The target is Ubiquitin-fold modifier-conjugating enzyme 1 from Drosophila pseudoobscura pseudoobscura: MVDDSTRKTLSNIPLLQIRAGPREKDVWVQRLKEEYHALIMYVKNNKQSGSDWFRLESNKEGTKWFGKCWYMHNLLKYEFDVEFDIPVTYPTTAPEIALPELDGKTAKMYRGGKICLTDHFKPLWARNVPKFGIAHAMALGLAPWLAVEVPDLIEKGIITYKEK

The starting binder is a 118-residue nanobody: ELQLVESGGGLVQAGGSLTVSCAASGFTFDDYFTGWSRQAPGKERELVAYIIIDDFSEYEDTVKGRFTISRDNAKNTLYLQMNSLKPEDTAMYYCARLISVSLREEYWGQGTQVTVSG

Predicted starting complex, target first:
Amino acid sequence: MVDDSTRKTLSNIPLLQIRAGPREKDVWVQRLKEEYHALIMYVKNNKQSGSDWFRLESNKEGTKWFGKCWYMHNLLKYEFDVEFDIPVTYPTTAPEIALPELDGKTAKMYRGGKICLTDHFKPLWARNVPKFGIAHAMALGLAPWLAVEVPDLIEKGIITYKEK
Amino acid sequence: ELQLVESGGGLVQAGGSLTVSCAASGFTFDDYFTGWSRQAPGKERELVAYIIIDDFSEYEDTVKGRFTISRDNAKNTLYLQMNSLKPEDTAMYYCARLISVSLREEYWGQGTQVTVSG
């Protein structure tokens, strides 16, 4: 079941078609083209709506991803490093997004800072293979996680705002 | 030494066509996101066309259908064919190597001037 908030998020991100993981060479390159296109369109739409909240880069092979994400809380912009590897079973298995700076600071996180997503995410991802990609993991995984966890960590005094 | 050298700019009448070229040395276009940006006097620099891995290309809305980006990997050359040119296309055109998803320019050349009259 897809609620209205999820439908609005999905309308801003192109769906993908090619089912390929990193070990499938030329077909993986075709999948990577779709991944970049979806991410570029999502970031473009975010900038136009004033919600430019992440920046990602990858290695040449598209198998290691890294960047930064931002969350606004009480007019302060909190910044976190973000990283993930593309799993060998991708796109069947979603990437495990990590925020290394927060490792060990919340129960909603596995070892290494890998975020623990809601019970709804894995079934949603599974029934949308291969249509969901990295942009969808950002929009439907990381973004909601930040919205729930970052305010809580700030209120508990576990993280504090760092002046730029 | 990494270099990008743009050429082919000039004066053209509105409705006309022009192709600009960019020769690269020190890297291969095939390995990177690459594109064309432009800057008109008093305006911010804007990316108008780019190629991501292989030959998948995208365009800014104002040039879509009129401009075509391409590259020749054997000659390590990037092209921008501009058709149906308008006075608002007047700008210095820059060939650029782009950072992945952010599309920020990490290297660019000296530019080639395109002036559209009429």

The site combines a helical face, target Val29 to Lys47, with a strand, target Phe54 to Glu57, and nearby target Lys60 and Trp65. Target Tyr36, Leu39, Ile40 and Leu56 offer hydrophobic surface among charged neighbours. The nanobody's CDR2 loop lies against the helical face, while CDR3 reaches both helix and strand.

All structures and outcomes here are computed, and none has been checked by experiment. Numbering is sequential along each chain, not by an antibody scheme. Residues belong to the binder unless marked as the target's.

Mutant 1 applies p.Phe33Leu + p.Phe56Tyr + p.Ser102Tyr to the starting sequence, the initial working design. Phe33 rests on target Tyr36, Phe56 on target Lys33 and His37, and Ser102 on target Arg55. The mutant ranks lower and is set aside. It cannot be placed reliably on the target, so contacts offer no explanation. Losing the ring at 33 or adding bulk at 102 could be responsible.

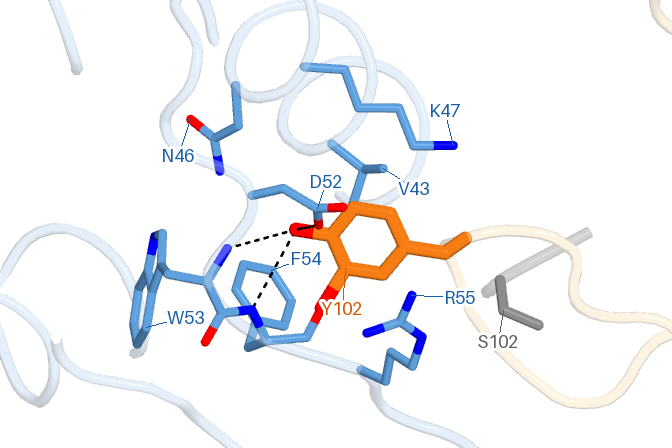
The change p.Ser102Tyr near target Val43, Lys47 and Arg55, with the old side chain gray, the new one orange and target residues blue. Here and below, any dashes link polar atoms that lie close in one sampled model; some don't hold up in repeat predictions, and the text doesn't count them.

Mutant 2 is p.Phe29Ile + p.Phe56Tyr + p.Ser100Gly. Phe29 has no stable partner on the target, Phe56 lies against target Lys33 and His37, and Ser100 meets target Glu57. This mutant is predicted to bind far more tightly and becomes the working design.

Tyr56 keeps the packing and adds a hydrogen bond to target His37, Ile29 stays out of contact, and Gly100 only grazes the strand. Ile53 gains target Leu32, while Ser102 trades target Arg55 for a backbone hydrogen bond to target Lys47. Glycine may let CDR3 settle more comfortably, though its effect is not isolated.

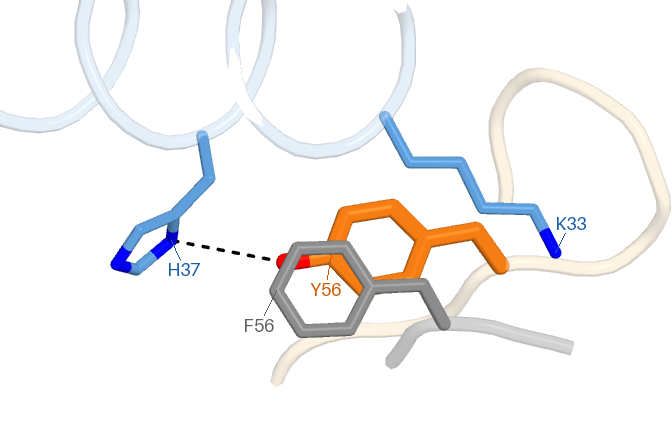
The change p.Phe56Tyr beside target Lys33 and His37.

Mutant 3 is p.Ser57Ala + p.Ser102Asp. Ser57 makes no lasting target contact, and Ser102 bonds through its backbone to target Lys47. The pair is predicted to be beneficial and is carried forward. Asp102 retains that bond, Ala57 remains uninvolved, and Arg104 gains a salt bridge to target Glu57. A negative charge near target Lys47 and Arg55 plausibly helps, even without its own salt bridge.

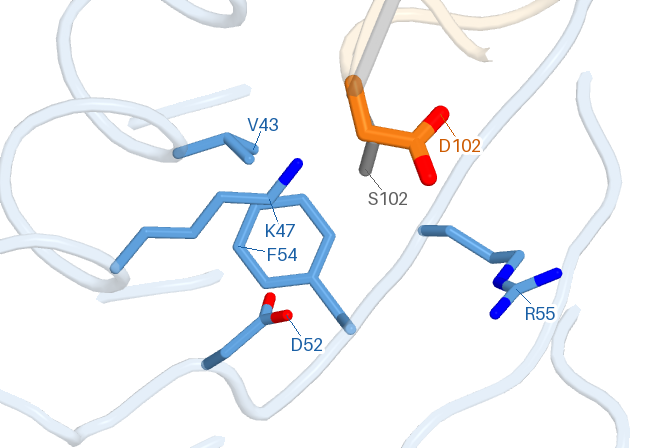
The change p.Ser102Asp near target Lys47, Phe54 and Arg55.

Mutant 4 is p.Tyr56Phe + p.Glu58Leu. Both old residues hydrogen-bond to target His37, and Tyr56 also leans on it and on target Lys33. The mutant ranks higher and becomes the working design.

Both hydrogen bonds disappear, but Phe56 preserves the packing, Leu58 settles against target His37, and Ile52 reaches target Ile40. Nonpolar contact may suit this histidine because polar groups must give up water to bond with it, often for little net gain.

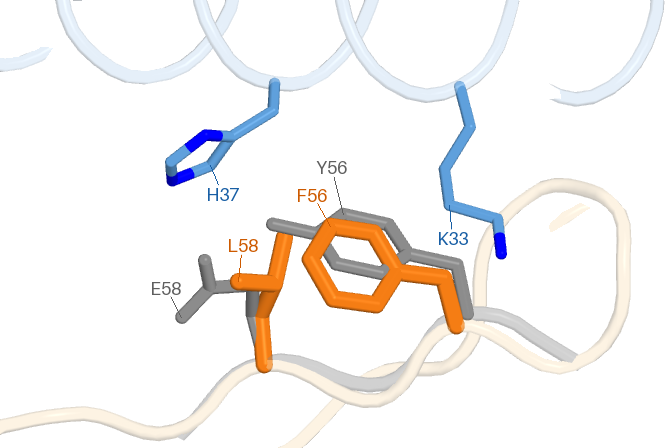
The changes p.Tyr56Phe + p.Glu58Leu beside target Lys33 and His37.

Mutant 5 is p.Phe56Tyr + p.Glu106Asp. Phe56 covers target Lys33 and His37, while Glu106 has no regular target contact. The result is predicted to be neutral, so the working design stands. Tyr56 touches only target Lys33, and Asp106 engages nothing. Elsewhere, Ile52 gains target Tyr36 while Asp31 loses its salt bridge to target Lys60. Such exchanges may cancel, and the hydroxyl at 56 appears dispensable.

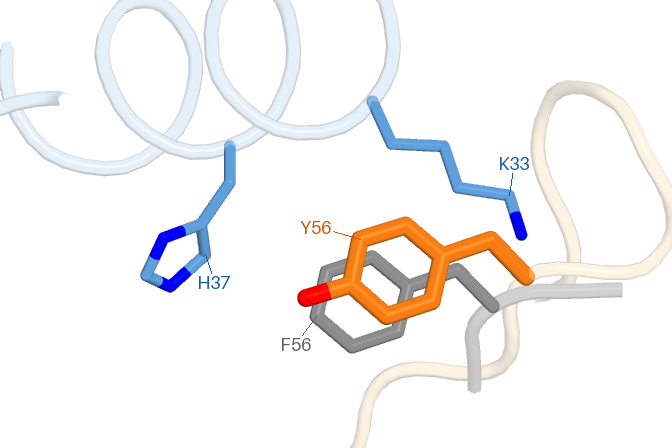
The change p.Phe56Tyr with target Lys33 and His37.

Mutant 6 is p.Tyr50Phe + p.Ile53Glu. Tyr50 contacts target Ile40, and Ile53 nestles among target Leu32, Lys33 and Tyr36. These changes are predicted to impair binding and are dropped. Phe50 still reaches target Ile40, but Glu53 keeps only target Lys33, and neighbouring Asp54 loses target Val29 and Gln30. The likelier cause is a carboxylate placed where a hydrophobic side chain fits.

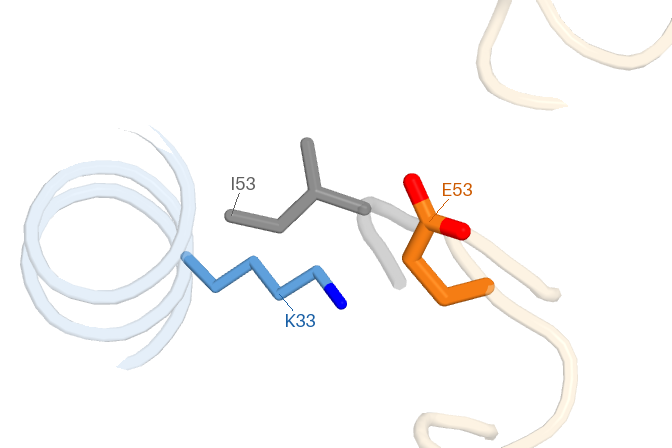
The change p.Ile53Glu near target Lys33, with the old binder overlaid on the new pose.

Mutant 7 is p.Asp31Gln + p.Val101Phe + p.Arg104Asp. Asp31 pairs with target Lys60. Val101 sits against target Tyr36, Leu39 and Leu56, sharing a backbone hydrogen bond with the last. Arg104 forms a salt bridge to target Glu57 and lies along target Arg55 despite their like charges. By the model, this mutant is far less likely to bind, and it is discarded.

Phe101 touches more hydrophobic residues but loses the backbone bond. Both original salt bridges go, although Asp104 and Asp102 now pair with target Lys47. The larger ring may push CDR3 off the strand, but the charge changes could matter as much.

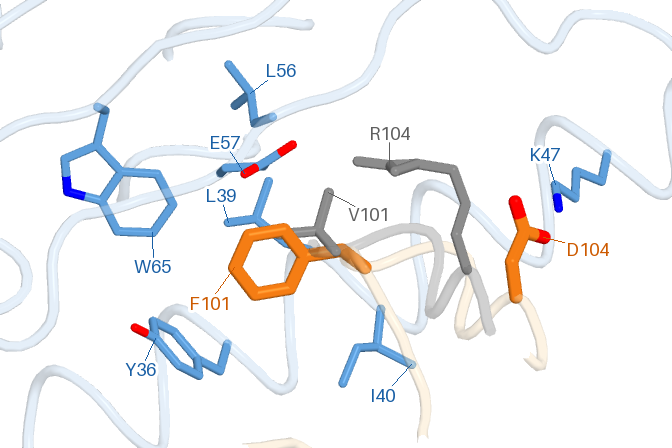
The changes p.Val101Phe + p.Arg104Asp among target Tyr36, Lys47, Leu56 and Glu57.

Mutant 8 is p.Tyr50Val + p.Ile53Glu. Tyr50 rests on target Ile40, and Ile53 on target Leu32, Lys33 and Tyr36. It is predicted to bind more weakly and is not kept. Val50 falls out of contact, while Glu53 again holds only target Lys33 and Asp54 again loses target Val29 and Gln30. The same pattern with two different residues at 50 points toward Glu53 as the problem.

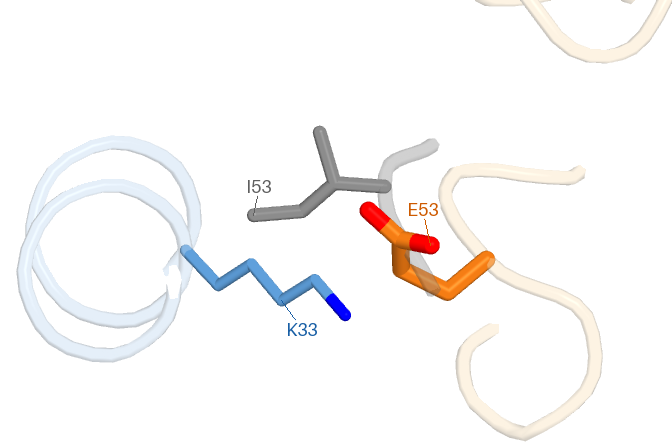
The change p.Ile53Glu beside target Lys33, with the old binder superimposed on the new pose.

Mutant 9 is p.Tyr50Ile + p.Ile99Arg + p.Val101Ile. Tyr50 meets target Ile40, Ile99 meets target Glu57, and Val101 contacts target Tyr36, Leu39 and Leu56. It ranks about level, leaving the working design unchanged.

Arg99 forms a salt bridge to target Glu57, and Ile101 adds target Val43 while keeping the backbone bond. However, Ile50 only brushes target Ile40, and Asp31 loses its salt bridge. Gains and losses may balance, and a slightly larger aliphatic residue seems tolerated at 101.

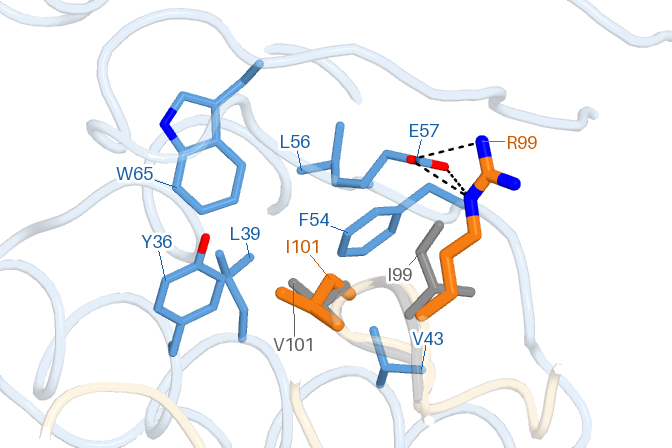
The changes p.Ile99Arg + p.Val101Ile among target Tyr36, Val43, Leu56 and Glu57.

Mutant 10 is p.Ile53Asp + p.Val101Phe + p.Leu103Glu. Ile53 and Val101 both contact target Tyr36 and its hydrophobic neighbours, and Leu103 covers target Ile40. The combination is predicted to be strongly deleterious and is rejected. No dependable arrangement of the complex emerges. Two acids facing nonpolar surface are a plausible cause, as is crowding at 101.

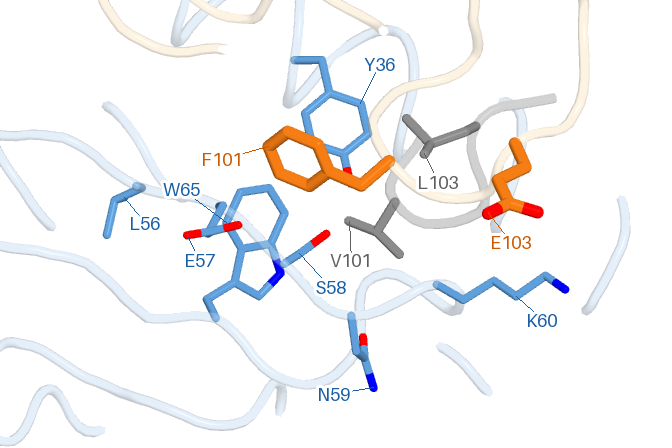
The changes p.Val101Phe + p.Leu103Glu near target Tyr36, Leu56, Lys60 and Trp65, with the old binder overlaid on the new pose.

Mutant 11 is p.Phe33Leu + p.Gly100Ala + p.Val101Trp. Phe33 and Val101 share target Tyr36, Val101 also bonds to target Leu56, and Gly100 skims target Leu56 and Glu57. The mutant ranks far lower and is dropped. Its placement is too uncertain to read contacts from. Enlarging two adjacent CDR3 residues may prevent a close approach to the strand, and losing the Phe33 ring may add to the cost.

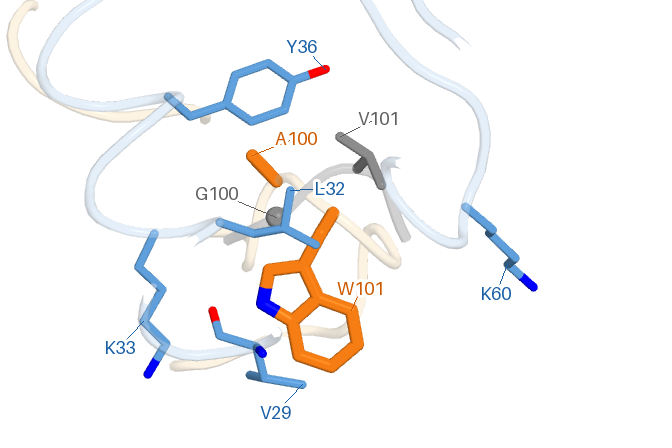
The changes p.Gly100Ala + p.Val101Trp near target Leu32, Lys33 and Tyr36, with the old binder superimposed on the new pose.

Mutant 12 is p.Gly100Met + p.Arg104Trp. Gly100 lies lightly against the strand, where Arg104 engages target Arg55 and Glu57. Binding is predicted to be much weaker, so the working design stays. Again the model finds no trustworthy fit. Bulk at 100 and removal of the arginine's salt bridge are both candidate causes.

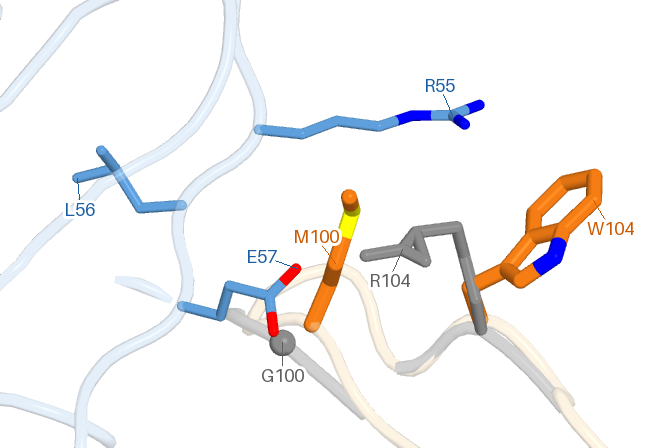
The changes p.Gly100Met + p.Arg104Trp beside target Arg55, Leu56 and Glu57.

Mutant 13 is p.Ile53Arg + p.Asp54Glu + p.Gly100Leu. Ile53 contacts target Leu32, Lys33 and Tyr36, and Gly100 grazes the strand. Asp54 touches target Val29, hydrogen-bonds to target Gln30 and pairs with target Lys33. The changes are predicted to impair binding severely and are not adopted.

Arg53 makes only glancing contacts, and Glu54 has no stable partner. Leu100 lies on target Tyr36 and Ile40, while Val101 loses its packing against target Leu56. Both loops appear disturbed, perhaps by positive charge near the target's lysines and by bulk at 100.

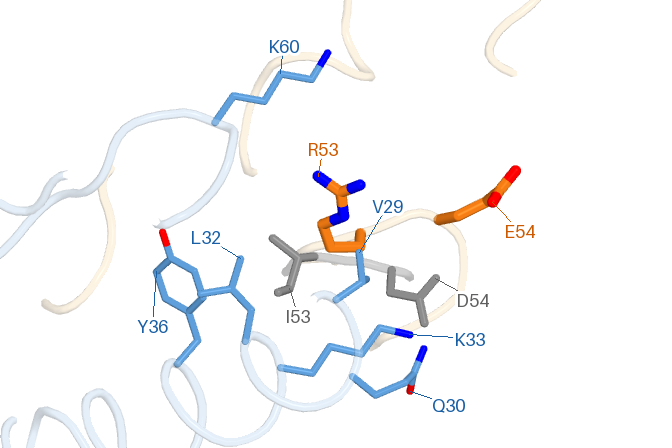
The changes p.Ile53Arg + p.Asp54Glu among target Val29, Gln30, Lys33 and Lys60.

Mutant 14 is p.Tyr50Phe + p.Gly100Asn + p.Arg104Trp. Tyr50 touches target Ile40, Gly100 skims the strand, and Arg104 contacts target Arg55 and Glu57. It ranks far lower and is set aside. Phe50 keeps its contact, Asn100 meets target Arg55, and Asp102 gains a salt bridge to target Lys47, but Trp104 finds no lasting partner. Losing Gly100, Arg104 or both probably outweighs the gains.

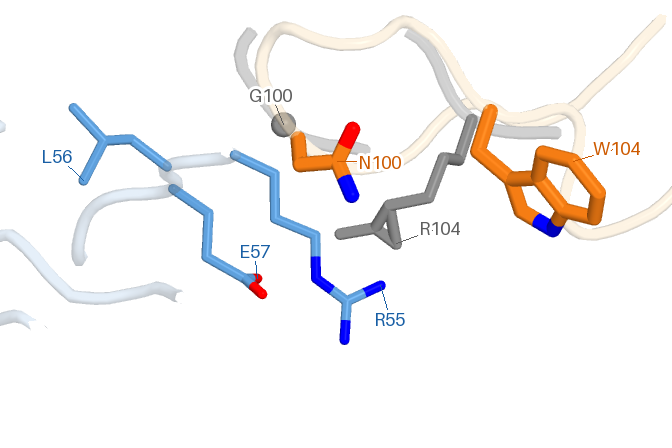
The changes p.Gly100Asn + p.Arg104Trp beside target Arg55, Leu56 and Glu57.

The best design overall is mutant 4, which ranks far higher than the start. It carries p.Phe29Ile + p.Ser57Ala + p.Glu58Leu + p.Ser100Gly + p.Ser102Asp, with position 56 back to phenylalanine, and its interface is predicted with confidence.

Its sequence is: ELQLVESGGGLVQAGGSLTVSCAASGFTIDDYFTGWSRQAPGKERELVAYIIIDDFALYEDTVKGRFTISRDNAKNTLYLQMNSLKPEDTAMYYCARLIGVDLREEYWGQGTQVTVSG

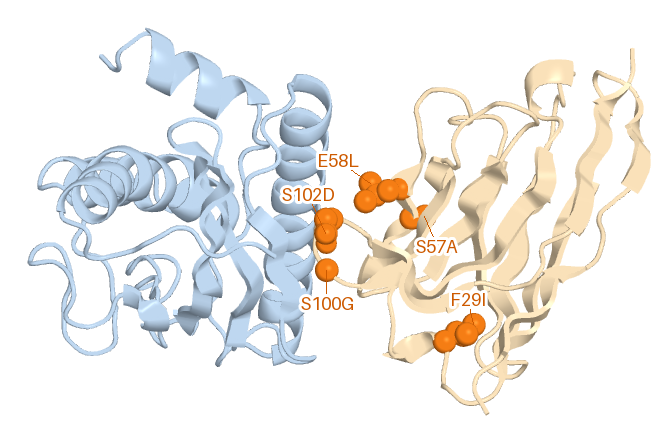
The whole final complex, with the target pale blue, the binder pale orange and side chains that differ from the start as orange spheres.

Against this target, the predictions favor hydrophobic cover for the helical face: Phe33 and Ile53 on target Tyr36, Tyr50, Ile52 and Leu103 on target Ile40, and an aromatic residue at 56 with Leu58 near target His37. At the strand, they favor glycine at 100 and valine or isoleucine at 101, preserving the backbone bond to target Leu56. Around this core, the favored design matches charges: Asp31 with target Lys60, Asp54 with target Lys33, framework Glu60 with target Lys44, and Arg104 with target Glu57.

The predictions disfavor charge at 53, aromatic bulk at 101, larger residues at 100, and aspartate or tryptophan at 104. Because every mutant combines changes, these preferences are inferred from recurring patterns.